# An antibody Fv on the helical face of an anti-sigma factor

The starting design was an antibody Fv set against the helices and a neighbouring strand edge of an anti-sigma factor from an Actinomycetota bacterium. Nothing here was measured: every structure and outcome is a computed prediction.

Target sequence: MEETENQIHVELPVKKEYARLLRLIVSGVASRMNFDLDGVDDLKIAVEEAYLMAMRGKVNSPLKTSFDMMADRLQITFQGTTRSQAGTEDQKENFGNFILDAVVDEMEINQSNTDFNVRMVKYL

Starting design: VH: EVQLVESGGGVVQPGRSLRLSCAASGFRFRTSSMHWVRQAPGKGLEWVAVISAVTGNIYYADSVKGRFTISRDNSKSTLYLQMNNLRAEDTAVYYCAREMKISLGLGRPLGVALDYWGQGTLVTVSS VL: QSVLTQPPSVSAAPGQKVTISCSGSSSNFGILGVSWYQQLPGTAPKLLIYDNSKRASGIPDRFSGSKSGTSATLGITGLQTGDEADYYCGTLDSDFTIAVFGGGTKLTVL

A model of the two together, with the target as the first chain:
Amino acid sequence: MEETENQIHVELPVKKEYARLLRLIVSGVASRMNFDLDGVDDLKIAVEEAYLMAMRGKVNSPLKTSFDMMADRLQITFQGTTRSQAGTEDQKENFGNFILDAVVDEMEINQSNTDFNVRMVKYL
Amino acid sequence: EVQLVESGGGVVQPGRSLRLSCAASGFRFRTSSMHWVRQAPGKGLEWVAVISAVTGNIYYADSVKGRFTISRDNSKSTLYLQMNNLRAEDTAVYYCAREMKISLGLGRPLGVALDYWGQGTLVTVSS
Amino acid sequence: QSVLTQPPSVSAAPGQKVTISCSGSSSNFGILGVSWYQQLPGTAPKLLIYDNSKRASGIPDRFSGSKSGTSATLGITGLQTGDEADYYCGTLDSDFTIAVFGGGTKLTVL
């Protein structure tokens, strides 16, 4: 990963009231990068869905987030720790997967008994 | 220009295998979810399989589950369908199709649309 | 489990208007986007409409789509003999995993 002067790092508690704050942050970042309105709205949906994933995975506070503003894309990472394995519910997981497939261009999820890592990319 | 070209169809006996390929060009293949859709002679469209670009999830129609495997090679911009234990009812034209990227912003409905299709490759399974 | 029901055939004279219906049985149908495809004889399907009413690139405005309640409708005005084709509706299934197609409607231009 490149070190870049265009990175923003935010640490947030894992509590549902902070999802709105994360959406506001990504909206500001995406607007600075000249994403159109559809792209900004999709990114707001993406961070909320990834945050819900962290909540379902019982990720410990704080959740570490980064926003890497690259020339042709925004990369967003969520990092945290957990004390339990992620559960699965076919219906809810399918819906979340459908949402993420629609709103971002690339995604990597690494979730274990101890670690939670999500990387999302959206191209301009 | 977006192009999808299927290959690998042919006549095979029941129980045998075939591997279909779909060569893609003119778009960013890595970020596109890809589908196989088939059409038996004189019949309608039947969805077969999807491989998601973003989440990596793979889904199959019940009629092919356990026998068919969808895969992709992003470095070659190529989609594959491995068809094992073929049956007479698998006889069809097989289309490769690209899923359109549809934004969910501005309250849009939850949809799927296949905006580009290849011309298809015929698979005939007969004794 | 989603089922999309289309009439097996419709017909109309050149220059007239025709509508093709697509009825969904899923409880989620109200929030789903319907797509429409044209398949001319001997060719691959071609996307006409997505998100219920949006035309795909290059599709003339005499093709239109709408959706109300449990039914979606493809409208074709100014019918031409070249519009004779099979028409399919499609949508996302109730599990949000796969595409589901209607059985198709054969349009005859008399």

Binder residues are marked HC (heavy chain) or LC (light chain), and unmarked residues belong to the target. Numbering is sequential along each chain.

CDR-H3 bridged two kinds of surface. HC S103 and the loop backbone hydrogen-bonded to the target's acidic D42 while HC R108 paired with D38. Alongside, HC L104 lay against hydrophobic I99, A102 and V103, and HC L110 joined CDR-L3 in covering F95 and F98. CDR-H2 gathered around D101, and CDR-H1 reached the strand residues D105, E106 and Y123.

## CDR-H3 and the acidic patch

After HC L106→M and HC L110→R, the binder was predicted to bind far more loosely, and no reliable pose emerged. HC L106 had bonded to D41 through its backbone, which methionine could also supply. The likelier problem was a charged arginine replacing the leucine that covered F95 and F98, although the mutations were not separated.

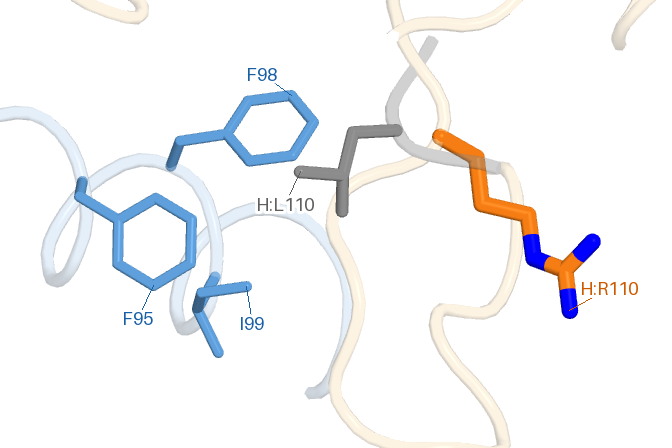
HC L110→R laid onto the reference pose beside target F95, F98 and I99, with the old side chain gray, the new one orange and target residues blue. Here and below, any dashes link polar atoms that lie close in one sampled model; the description keeps to bonds found in a majority of the models.

The affinity of the variant with HC S103→Y, HC L104→I and LC D95→F was estimated to be far below that of the reference, the best design so far. Its placement was uncertain. Tyrosine may have crowded the serine's site at D38 and D42, or isoleucine's branching may have suited the hydrophobic patch poorly. LC D95 had only grazed N94.

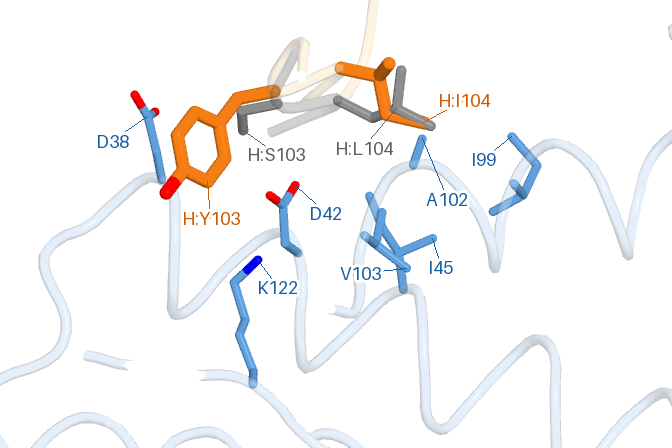
HC L104→I and HC S103→Y near target D38, D42, I99, A102 and V103.

In terms of predicted binding, HC R28→T, HC S103→E and LC S94→M made the binder far inferior to the reference. New contacts could not be assigned. Glutamate would plausibly be repelled by D38 and D42, and threonine might not reach Y123 as HC R28 had. LC S94 had made no lasting contact.

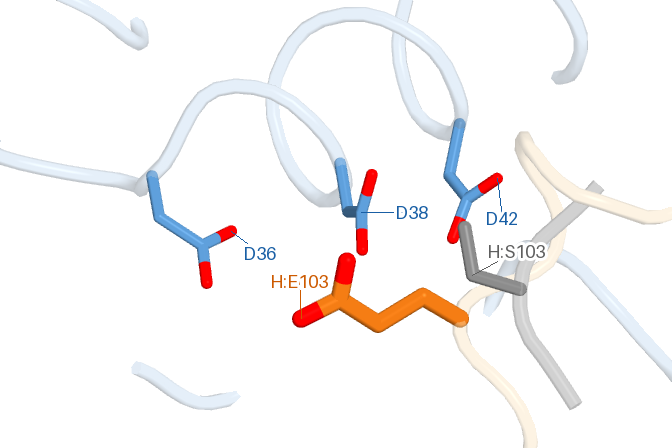
HC S103→E laid onto the reference pose near target D36, D38 and D42.

After HC S103→Q and HC G105→K, the modelled binding was looser. Glutamine kept the serine's contacts, and lysine formed a salt bridge with D38, but the glycine's backbone bond to D42 disappeared. Elsewhere, HC V54 and LC F96 gained contacts while HC R28, HC T31 and HC K101 lost some, suggesting a shift that the new charge pair did not repay.

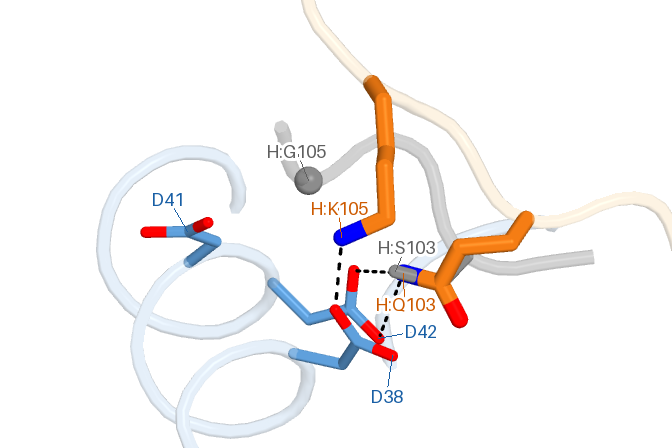
HC S103→Q and HC G105→K with target D38, D41 and D42.

The variant carrying HC T55→S, HC S103→N and HC L106→I had an estimated affinity far below the reference's. The original residues had hydrogen-bonded to D101, D42 and, through the backbone, D41, respectively. These modest substitutions may together have disturbed that geometry, but no dependable pose was available to show it.

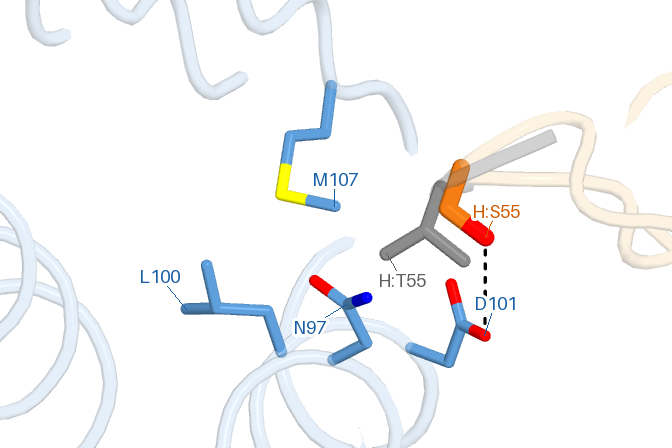
HC T55→S with target N97, L100, D101 and M107.

## The light-chain periphery

In computed binding, LC N28→K and LC I98→R made the binder superior to the reference. Neither position touched the target steadily before or after, so contacts did not explain the gain. Added positive charge may have complemented the acidic target at a distance. Both mutations were carried forward in the new reference.

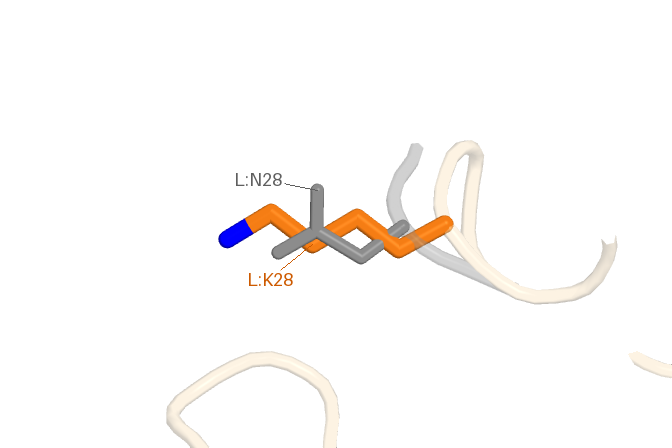
LC N28→K, with no target residue close enough to be drawn.

## Around target D101 and the aromatic pair

After HC T55→S, HC I102→K and HC S103→G, the binder was expected to bind more loosely. HC S55 retained both hydrogen bonds to D101 but no longer packed against it, and HC K102 found no steady partner. HC G103 gave up the bond to D42 and the packing on D38. New contacts from HC L106 to L37 and D38 apparently did not compensate.

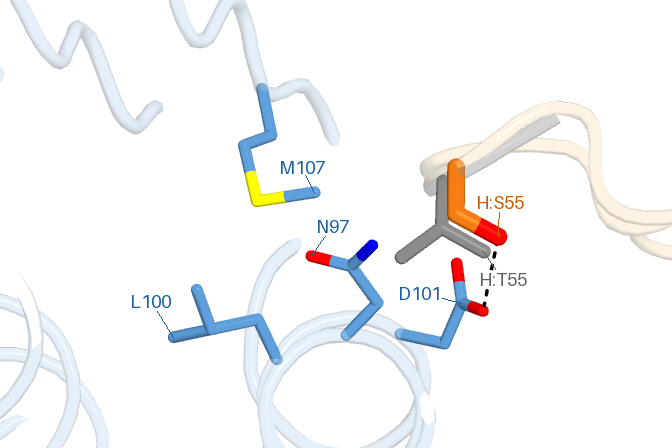
HC T55→S beside target N97, L100, D101 and M107.

With HC R28→P, HC S103→T and LC F96→M, estimated affinity fell far below the reference's, and the pose was unresolved. LC F96 had rested against target F95 and F98, where flexible methionine may be a poor substitute for a flat ring. The heavy-chain mutations, next to Y123 and D42, could equally have contributed.

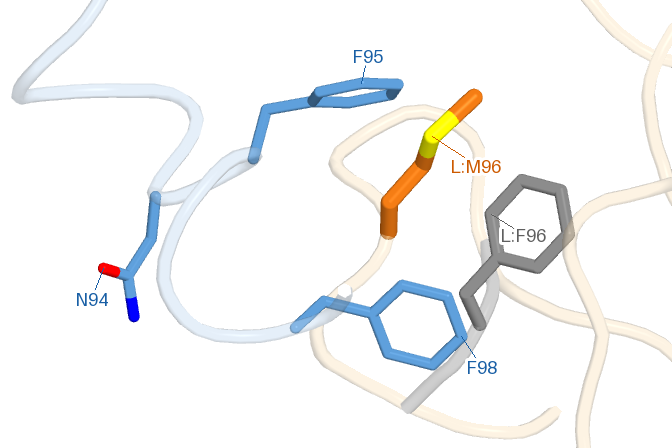
LC F96→M with target N94, F95 and F98.

For binding the target, HC V54→L and HC L110→R were predicted to be far inferior to the reference, leaving no trustworthy pose. The valine had nestled among D101, V104, D105 and M107, perhaps with no room for leucine. Arginine again replaced a leucine on F98, strengthening the suspicion that this site needed a nonpolar partner.

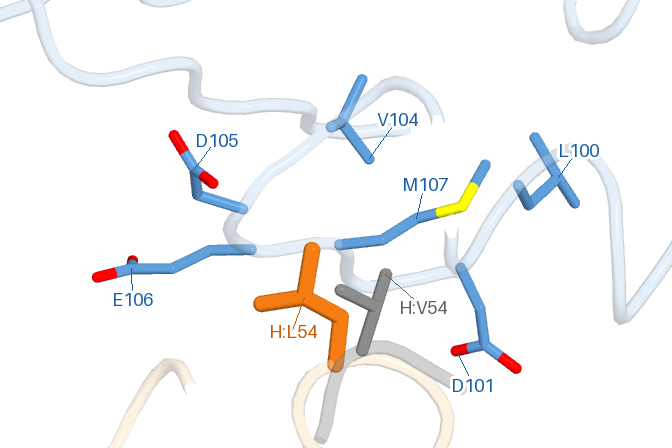
HC V54→L laid onto the reference pose among target D101, V104, D105 and M107.

After HC T55→H, HC G111→D and LC D95→S, predicted binding was much looser, with no settled arrangement. Histidine probably could not reproduce threonine's compact fit against N97 and D101. Aspartate also introduced charge where HC G111 had brushed F98, whereas the light-chain mutation altered only a marginal contact with N94.

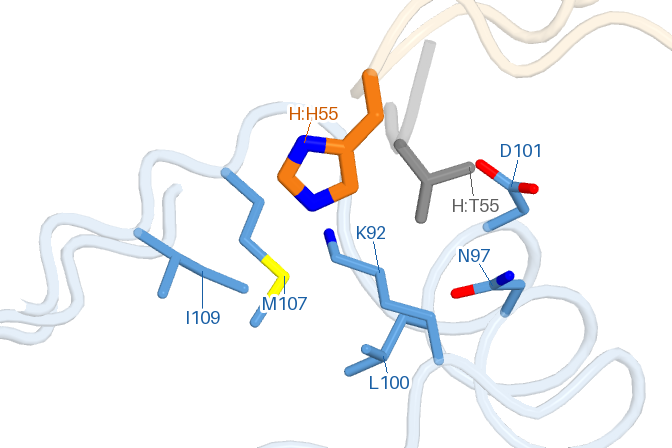
HC T55→H laid onto the reference pose near target N97, L100, D101 and M107.

The variant combining HC R28→F, HC S52→A and HC N57→D was estimated to have far lower affinity than the reference and could not be placed reliably. Alanine removed a hydroxyl that had bonded to D101, while aspartate, at a position skirting N97, may have been repelled by that same D101. The effect of phenylalanine near Y123 remained unknown.

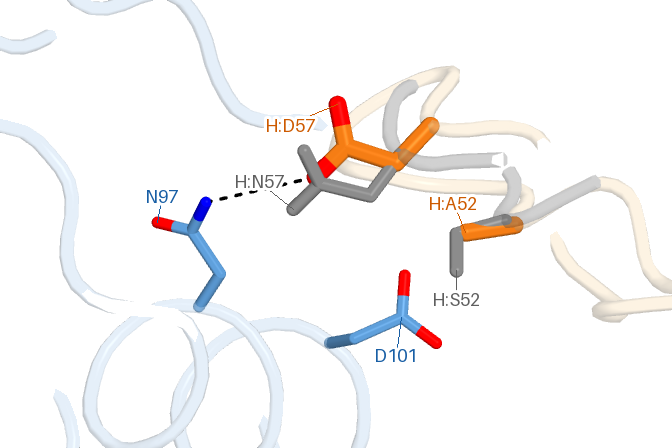
HC N57→D and HC S52→A with target N97 and D101.

In modelled binding, HC T55→N, LC L92→F and LC F96→M left the binder far inferior to the reference. Their contacts were uncertain, but the mutations plausibly disturbed two regions at once: the threonine's bonds to D101 and the light chain's fit over target F95 and F98.

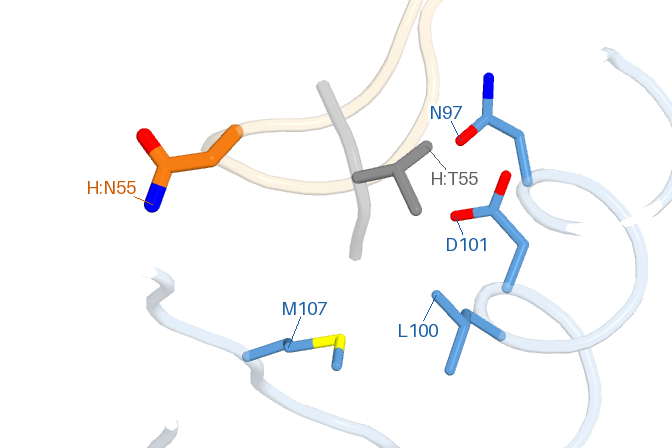
HC T55→N laid onto the reference pose beside target N97, L100, D101 and M107.

After HC S52→K, HC V112→I and LC S94→D, the binder was predicted to bind more tightly. Lysine packed against D101 in place of the serine's hydrogen bond, and HC Y59 lost its bond to N94, so neither bond appeared essential. Positive charge near D101 may have helped, although no salt bridge was seen. The other two positions made no stable contact but could have acted indirectly. All three mutations entered the reference.

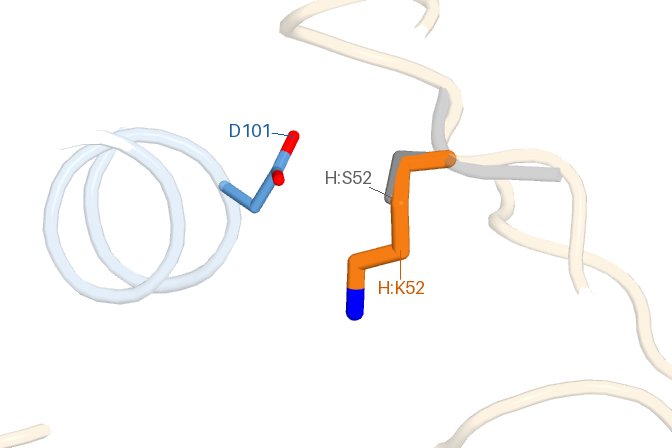
HC S52→K beside target D101.

## The helix end and strand edge

The affinity of the variant with HC K101→F and LC F96→Y was estimated to be far lower than the reference's. HC K101 had donated hydrogen bonds to the backbone of D101 and V104, where a target helix ends and carbonyl oxygens typically lie exposed. Phenylalanine leaned on A102 and V103 but could donate none. Since LC Y96 still covered F95 and F98, the lost bonds were the likelier cause.

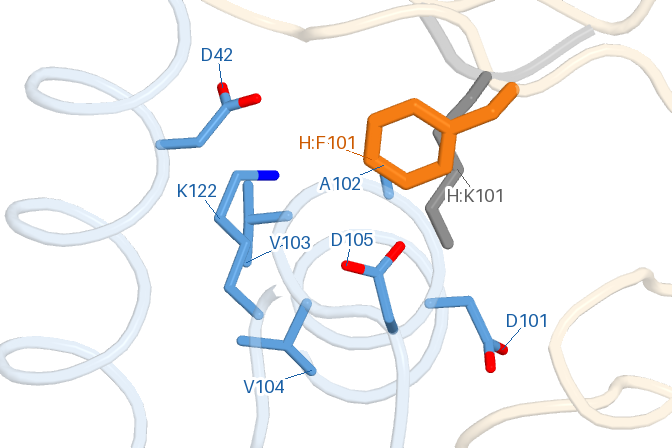
HC K101→F near target D101, A102, V103, V104 and D105.

In terms of predicted binding, HC T31→I, LC A56→P and LC L92→V left the binder on par with the reference. Threonine's packing on D105 gave way to glancing contacts with D105 and E106, valine still reached F98, and proline did not engage the target. These sites seemed tolerant, though opposing effects could have cancelled. None of the mutations was kept.

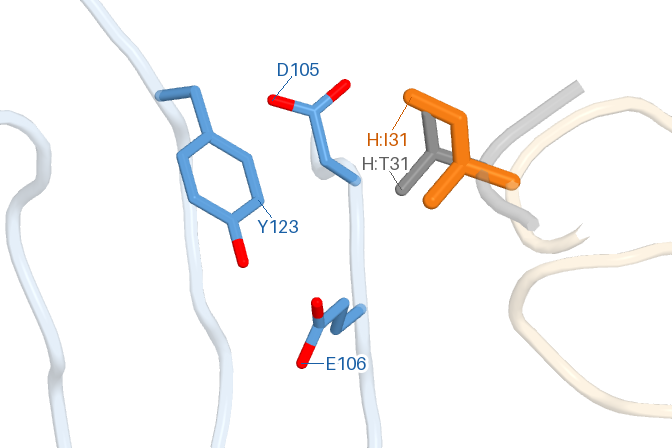
HC T31→I with target D105, E106 and Y123.

## The interface as a whole

The best design carried HC S52→K, HC V112→I, LC N28→K, LC S94→D and LC I98→R. It was predicted to bind far better than the starting design, with moderate confidence in the modelled interface.

Final design: VH: EVQLVESGGGVVQPGRSLRLSCAASGFRFRTSSMHWVRQAPGKGLEWVAVIKAVTGNIYYADSVKGRFTISRDNSKSTLYLQMNNLRAEDTAVYYCAREMKISLGLGRPLGIALDYWGQGTLVTVSS VL: QSVLTQPPSVSAAPGQKVTISCSGSSSKFGILGVSWYQQLPGTAPKLLIYDNSKRASGIPDRFSGSKSGTSATLGITGLQTGDEADYYCGTLDDDFTRAVFGGGTKLTVL

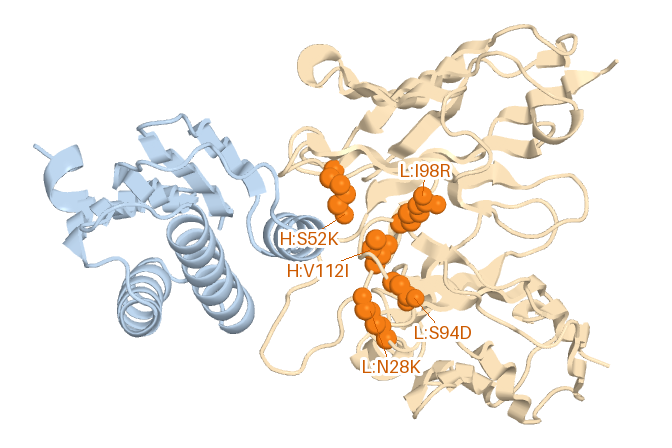
The final complex, with the target pale blue, the binder pale orange and side chains that differ from the start as orange spheres.

The predictions favored preserving the core. Nonpolar side chains at HC L104, HC L110, LC L92 and LC F96 covered the target's hydrophobic face from F95 to V103, and compact HC V54 fitted the strand edge. Small hydroxyl-bearing residues at HC T55 and HC S103 served D101 and D42, HC K101 bonded to the helix end, and HC R108 paired with D38. Gains came with mutation sets that included basic residues beside D101 or outside the direct interface.

The predictions disfavored variants that put charge against F98, placed acids near the target's aspartates, or traded backbone hydrogen bonds for other contacts. Every variant altering HC T55 or HC S103 also fared worse, always in company with other mutations, so keeping both is the cautious choice.